Scientist: The target is a nucleotide-binding domain-containing protein from Alphaproteobacteria, or possibly one domain of it: MHQPTVLRSLHLQSPTWQNAEHVSRNVQVFAEYCSSQYSITRHRISSGEALPPRGGLWFDVRVNKFQTVPNDCYVRWRITNTGAVAMALNKGCGGFEKPIDAYRRWESLEYRGVHMAEAFIIRKADNRLVGFSDPFYVVIQ

The starting binder is a nanobody: EVQLVESGGGVVQPGGSLRLSCVASRITLSSRNVAWYRQTPGNQRDWLATILKIGIPVYADSVKGRFTVSRDNAKNTVYLQMNSLRPEDTALYYCRDINGDYWGQGTLVTVSS

Where do they meet?

Colleague: On target strands carrying Val114, Met116, Tyr137 and Val139, and loops carrying Arg25, Ser47, Asp134 and Pro135. Numbering runs sequentially along each chain, not by an antibody scheme. The binder's CDR2 covers the hydrophobic strand residues, its framework Trp47 and Tyr37 hydrogen-bond to target Tyr137 and Asp134 respectively, and CDR3 reaches both of those too. All the structures and effects here are computational predictions assessed at the interface, not measurements.

Scientist: Each trial modifies the working design, meaning the best so far. Describe the change in predicted affinity from Arg96His, in the binder's CDR3.

Colleague: Predicted affinity falls. Arg96 forms a salt bridge with target Asp134, and the variant has no reliable pose. Histidine is shorter and mostly neutral, so losing that charge pair may matter in this particular design. We keep the starting sequence.

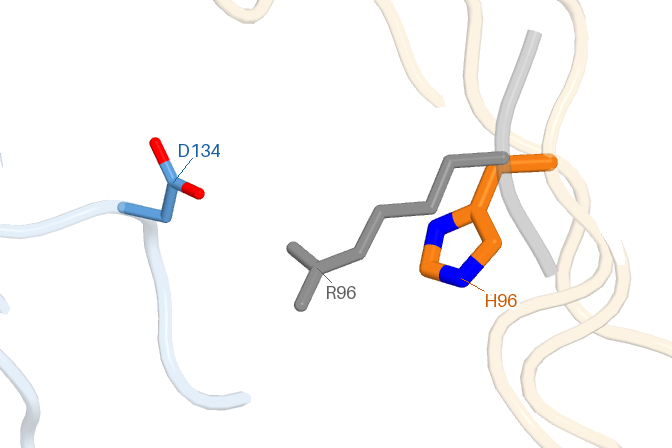
Arg96His beside target Asp134, with the old side chain in gray, the new one in orange and target residues in blue. Dashes in these pictures mark polar contacts in a single prediction; the discussion ignores those that don't recur across predictions.

Scientist: Would Leu52Asp together with Ile54Val, both in CDR2, give me a better binder?

Colleague: No, a worse one is predicted. Binder Leu52 rests against target Val114 and Tyr137, and Ile54 against Val139, whereas the variant cannot be placed confidently. Burying a charge on that hydrophobic surface is a plausible cost, but this trial cannot separate the two replacements.

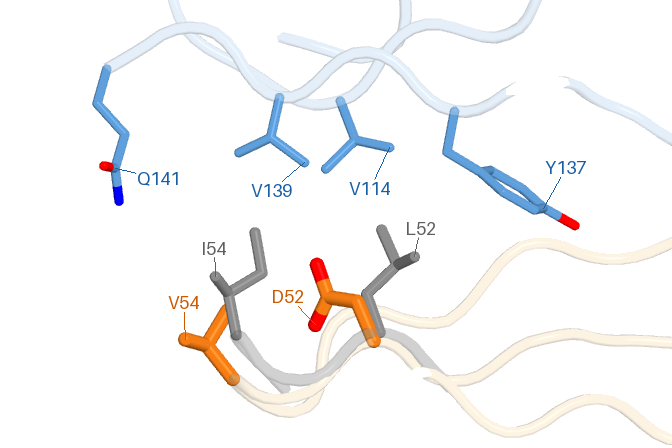
Leu52Asp and Ile54Val laid onto the earlier pose, with target Val114, Tyr137, Val139 and Gln141.

Scientist: Does Leu52Tyr push affinity up or down?

Colleague: Down, according to the prediction. Leucine's contacts with target Val114 and Tyr137 give way to an uncertain docking. Tyrosine offers plenty of nonpolar surface, but its long, rigid ring may fit poorly where a compact, branched side chain sits.

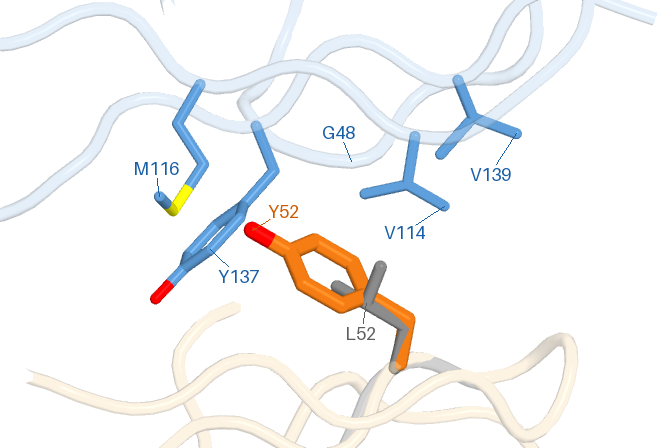
Leu52Tyr laid onto the earlier pose, near target Val114, Met116, Tyr137 and Val139.

Scientist: True or false: Ile54Val in CDR2 plus Ile98Asp in CDR3 would favor binding.

Colleague: True, as modelled, and the pair enters the working design. Binder Val54 keeps isoleucine's contact with target Val139 despite having one carbon fewer. Asp98 gives up isoleucine's packing on target Tyr137 and finds no steady partner, while binder Trp47 now packs against that ring. The binder may settle differently around Tyr137, but neither replacement can take the credit alone.

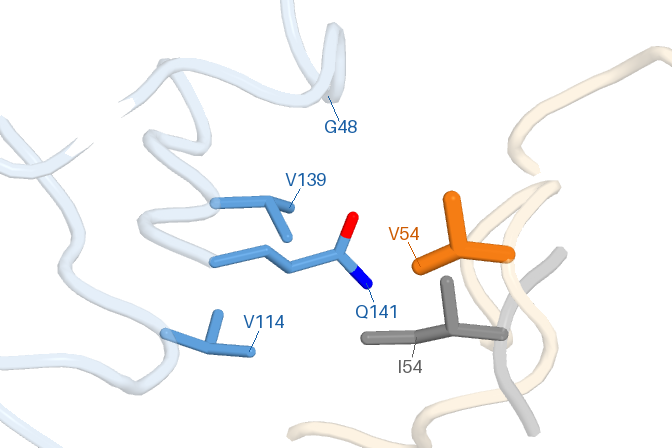
Ile54Val with target Gly48, Val114, Val139 and Gln141.

Scientist: What does Thr50Trp, in CDR2, do to the strength of the complex?

Colleague: It weakens the predicted complex greatly. Binder Thr50 both touches and hydrogen-bonds to target Tyr137, and with tryptophan no dependable pose emerges. I infer that there is too little room for a double ring so close to that tyrosine.

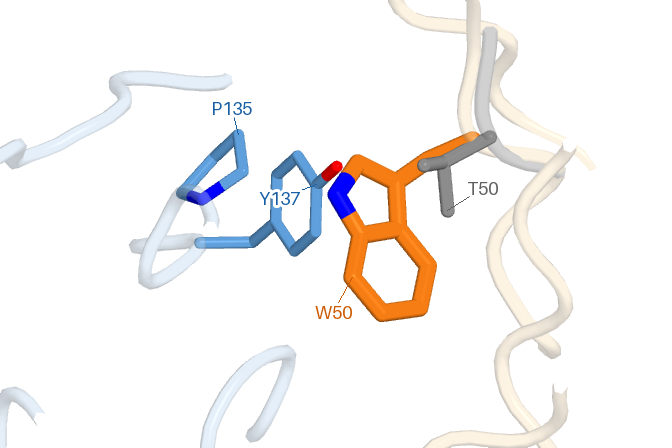
Thr50Trp laid onto the earlier pose, beside target Pro135 and Tyr137.

Scientist: Is the interaction likely to be reinforced by Asn33Tyr, in CDR1?

Colleague: No, it is predicted to be badly undermined. In the working design, binder Asn33 hydrogen-bonds to the backbone of target Ser47. The tyrosine variant has no trustworthy placement. A short amide suits a close approach to backbone, whereas tyrosine carries its polar group much farther out, on a bulky ring.

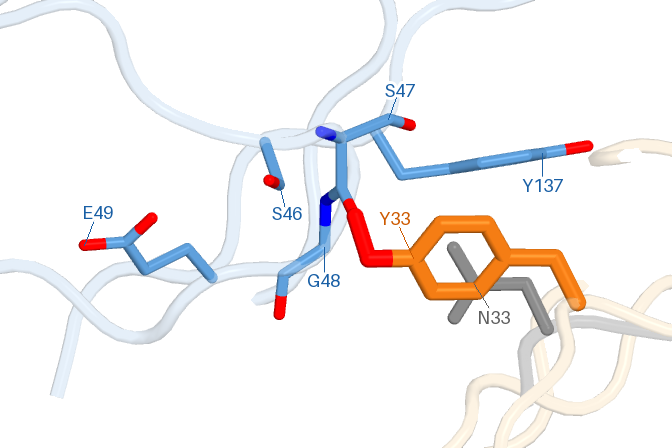
Asn33Tyr near target Ser46, Ser47, Gly48, Glu49 and Tyr137.

Scientist: How does predicted affinity change with Leu52Gln?

Colleague: It falls sharply, and the binder's position becomes uncertain. Glutamine is not far from leucine in size, but it presents a polar amide where leucine meets target Val114 and Tyr137. That suggests this spot needs nonpolar character as well as a suitable shape.

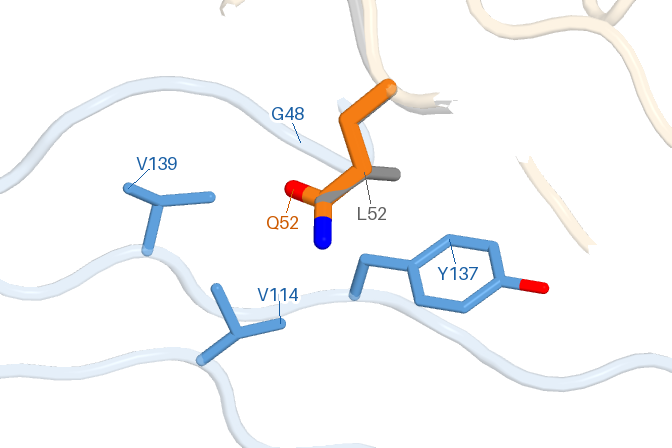
Leu52Gln laid onto the earlier pose, with target Gly48, Val114, Tyr137 and Val139.

Scientist: Would ordering Asn99Thr, in CDR3, get me a better binder than I have now?

Colleague: Yes, a better one is predicted, so Thr99 joins the working design. Neither asparagine nor threonine makes a lasting contact with the target here, so the contacts don't explain the gain. Threonine's branched side chain might influence the loop's shape, but that is conjecture.

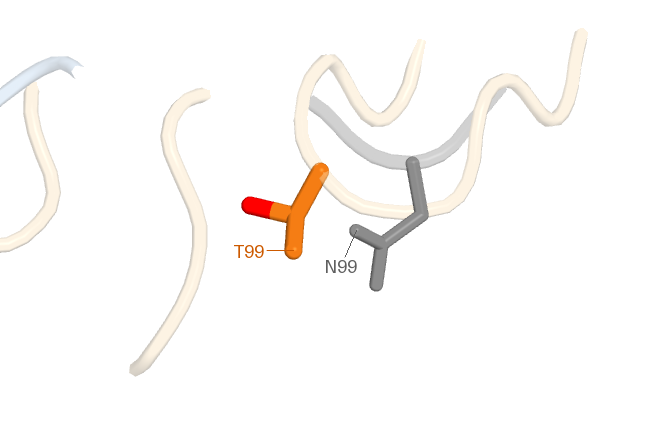
Asn99Thr, with no target residue close enough to be drawn.

Scientist: I'd welcome your opinion on whether Thr50His moves affinity up or down.

Colleague: Far down, in the model. Threonine's packing and hydrogen bond with target Tyr137 give way to an unresolved binding mode. Histidine can form hydrogen bonds too, so that ability is evidently not enough. As with tryptophan, the ring is probably too big.

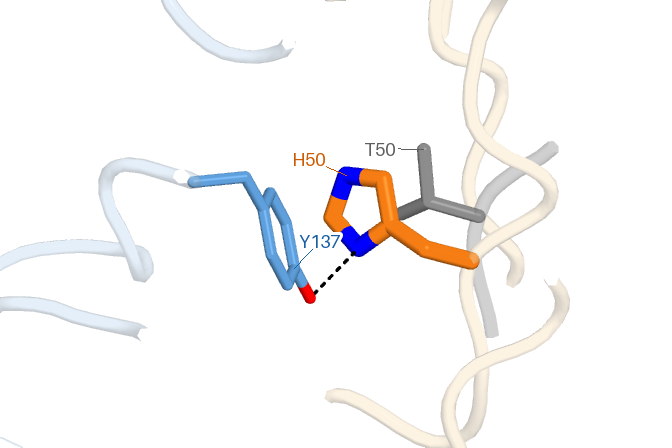
Thr50His beside target Tyr137.

Scientist: True or false: Arg96His, applied to the present working design, would favor binding.

Colleague: True, the prediction now favors it, and it is carried forward. The salt bridge from position 96 to target Asp134 disappears, and His96 has no steady target contact. Elsewhere, binder Gln44 gains packing on target Val23, and binder Asp61 on target Ser9 and Leu10, while Trp47 loses its packing on Tyr137. This looks like a shift in how the binder sits. The same replacement was unfavorable before Val54, Asp98 and Thr99 arrived, so its effect depends on the surrounding sequence.

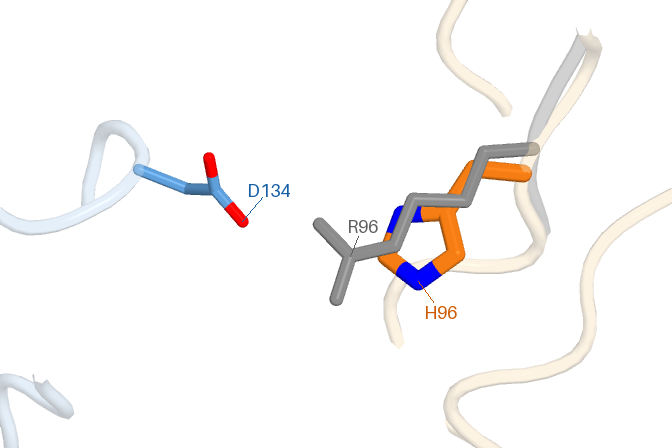
Arg96His with target Asp134.

Scientist: What does Leu52Arg do to the complex?

Colleague: It is predicted to weaken it severely, leaving no credible pose. Arginine puts a long, charged side chain where leucine lies against target Val114 and Tyr137. Taken with the tyrosine and glutamine results, this points to a preference for a compact hydrocarbon side chain.

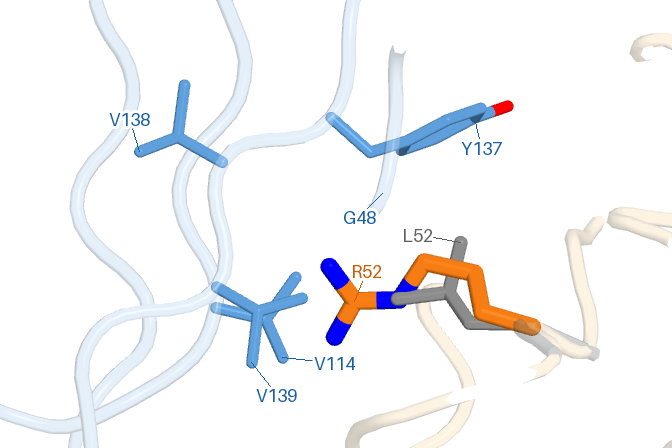
Leu52Arg laid onto the earlier pose, near target Val114, Tyr137, Val138 and Val139.

Scientist: With Thr99 and His96 in place, is Asn33Tyr likely to reinforce the interaction?

Colleague: No, the computed interaction again suffers heavily. Binder Asn33 still bonds to the backbone of target Ser47, and tyrosine again leaves the docking in doubt. The CDR3 changes apparently do nothing to accommodate a ring here.

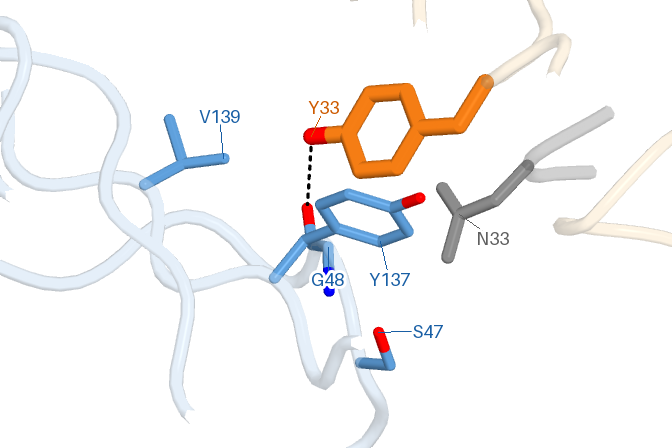
Asn33Tyr with target Ser47, Gly48, Tyr137 and Val139.

Scientist: Describe what happens to predicted affinity with Val58Asn, in CDR2.

Colleague: It drops steeply. Binder Val58 nestles against target Val114 and Met116, and the asparagine variant cannot be positioned with confidence. The two side chains are similar in size, so the likely cost is pulling an amide out of water and setting it against residues that offer it no good hydrogen bonds.

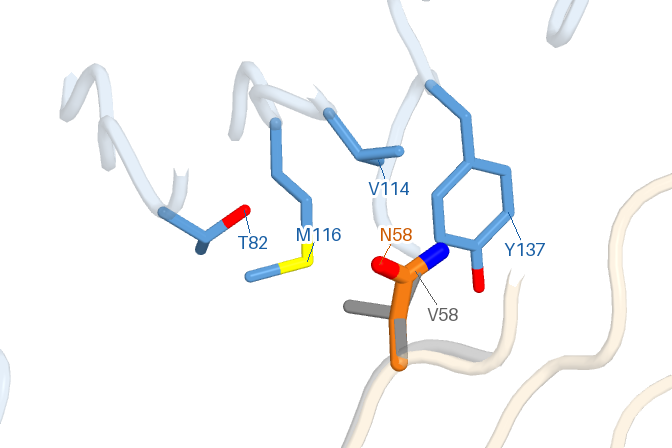
Val58Asn laid onto the earlier pose, with target Thr82, Val114, Met116 and Tyr137.

Scientist: Would I get a better binder from Asn33Phe in CDR1 combined with Lys53Val in CDR2?

Colleague: No, a much worse one is expected, with no settled pose. Phenylalanine cannot make Asn33's hydrogen bond to target Ser47. Binder Lys53 only grazes target Ser47, Gly48 and Glu49, though valine does remove a positive charge near that glutamate. The tyrosine results make position 33 a suspect, but the two effects aren't separated.

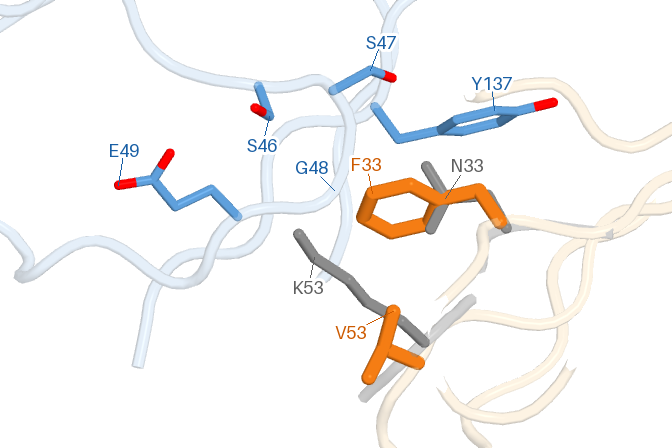
Asn33Phe and Lys53Val laid onto the earlier pose, near target Ser47, Gly48, Glu49 and Tyr137.

Scientist: And does Asn33Leu on its own send affinity up or down?

Colleague: Down a long way, by prediction, and the complex is poorly defined. Leucine is close to asparagine in shape, but its side chain cannot bond to the backbone of target Ser47. So aromatic bulk is unlikely to be the whole problem at this position, and the amide itself seems to matter.

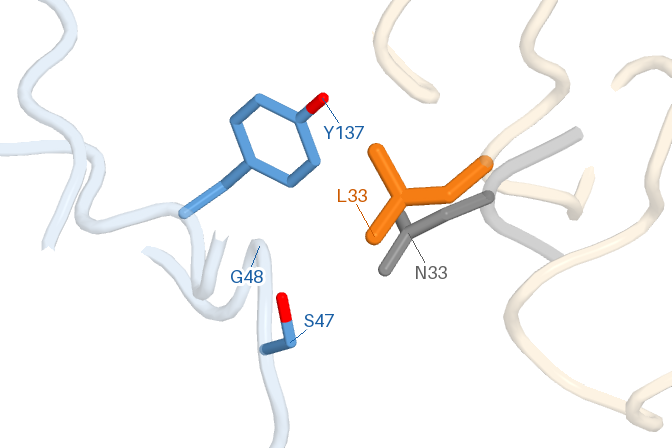
Asn33Leu beside target Ser47, Gly48 and Tyr137.

Scientist: True or false: Asp98Tyr, in CDR3, would favor binding.

Colleague: False; it is predicted to disfavor binding strongly. Binder Asp98 only brushes target Ser47 and Tyr137, yet tyrosine leaves no convincing pose. Those light contacts explain little. Both isoleucine and aspartate fit here in earlier models, so the larger ring may simply crowd the site.

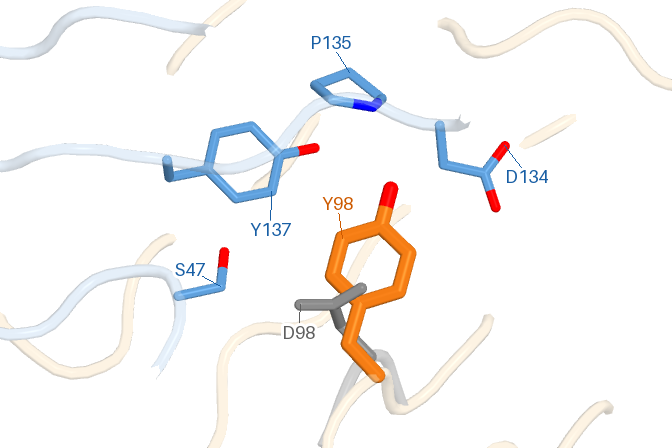
Asp98Tyr laid onto the earlier pose, among target Ser47, Asp134, Pro135 and Tyr137.

Scientist: What does Thr50Val do to the strength of the complex?

Colleague: It strengthens the modelled complex, and we keep it. Valine has nearly threonine's shape, with a methyl in place of the hydroxyl, so it gives up the hydrogen bond to target Tyr137 but still packs there. Binder Trp47 regains its packing on that ring, Gln44 reaches target Phe132, and Asp98 hydrogen-bonds to target Ser47, while Asp61 leaves target Ser9 and Leu10. I infer that a small, snug side chain matters more at position 50 than the hydrogen bond does.

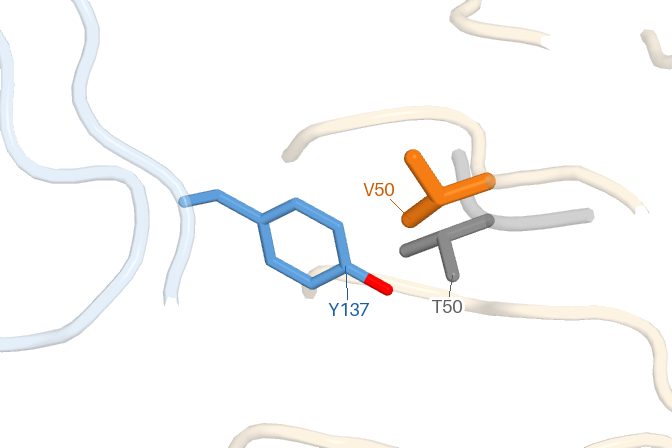
Thr50Val against target Tyr137.

Scientist: Which design comes out best overall?

Colleague: The one carrying Thr50Val, Ile54Val, Arg96His, Ile98Asp and Asn99Thr. It is predicted to bind far better than the start, with a confidently modelled interface.

Its sequence is: EVQLVESGGGVVQPGGSLRLSCVASRITLSSRNVAWYRQTPGNQRDWLAVILKVGIPVYADSVKGRFTVSRDNAKNTVYLQMNSLRPEDTALYYCHDDTGDYWGQGTLVTVSS

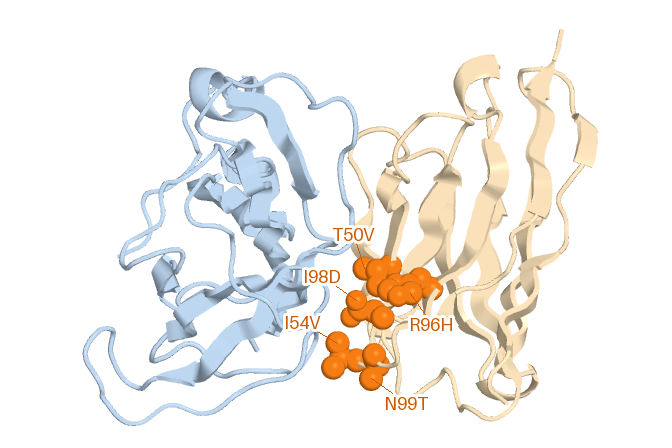
The whole final complex, with the target in pale blue, the binder in pale orange and the side chains that differ from the start as orange spheres.

Scientist: So what does this target want from a binder?

Colleague: The predictions favor a close-fitting hydrophobic cover over target Val114, Met116, Tyr137 and Val139. The binder supplies it with Trp47, which also hydrogen-bonds to Tyr137, and the compact side chains of Val50, Leu52, Val54, Ile56 and Val58.

Around that core, the favored design has polar partners. Binder Asn33 and Asp98 hydrogen-bond to target Ser47, and binder Gln44 to the backbone of target Val23. Binder Tyr37 and Arg45 engage target Asp134, with Arg45 also making a backbone hydrogen bond to target Arg25 despite their like charges, and binder Asp101 pairs with target Lys65. Of these polar positions, only 33 and 98 are tested by replacement. His96 and Thr99 help without steady target contacts, and His96 is favored only in the later sequence context.

The predictions argue against rings at binder positions 50, 52 and 98, polar or charged side chains at 52, a polar amide at 58, and trading Asn33 for an aromatic or hydrophobic residue.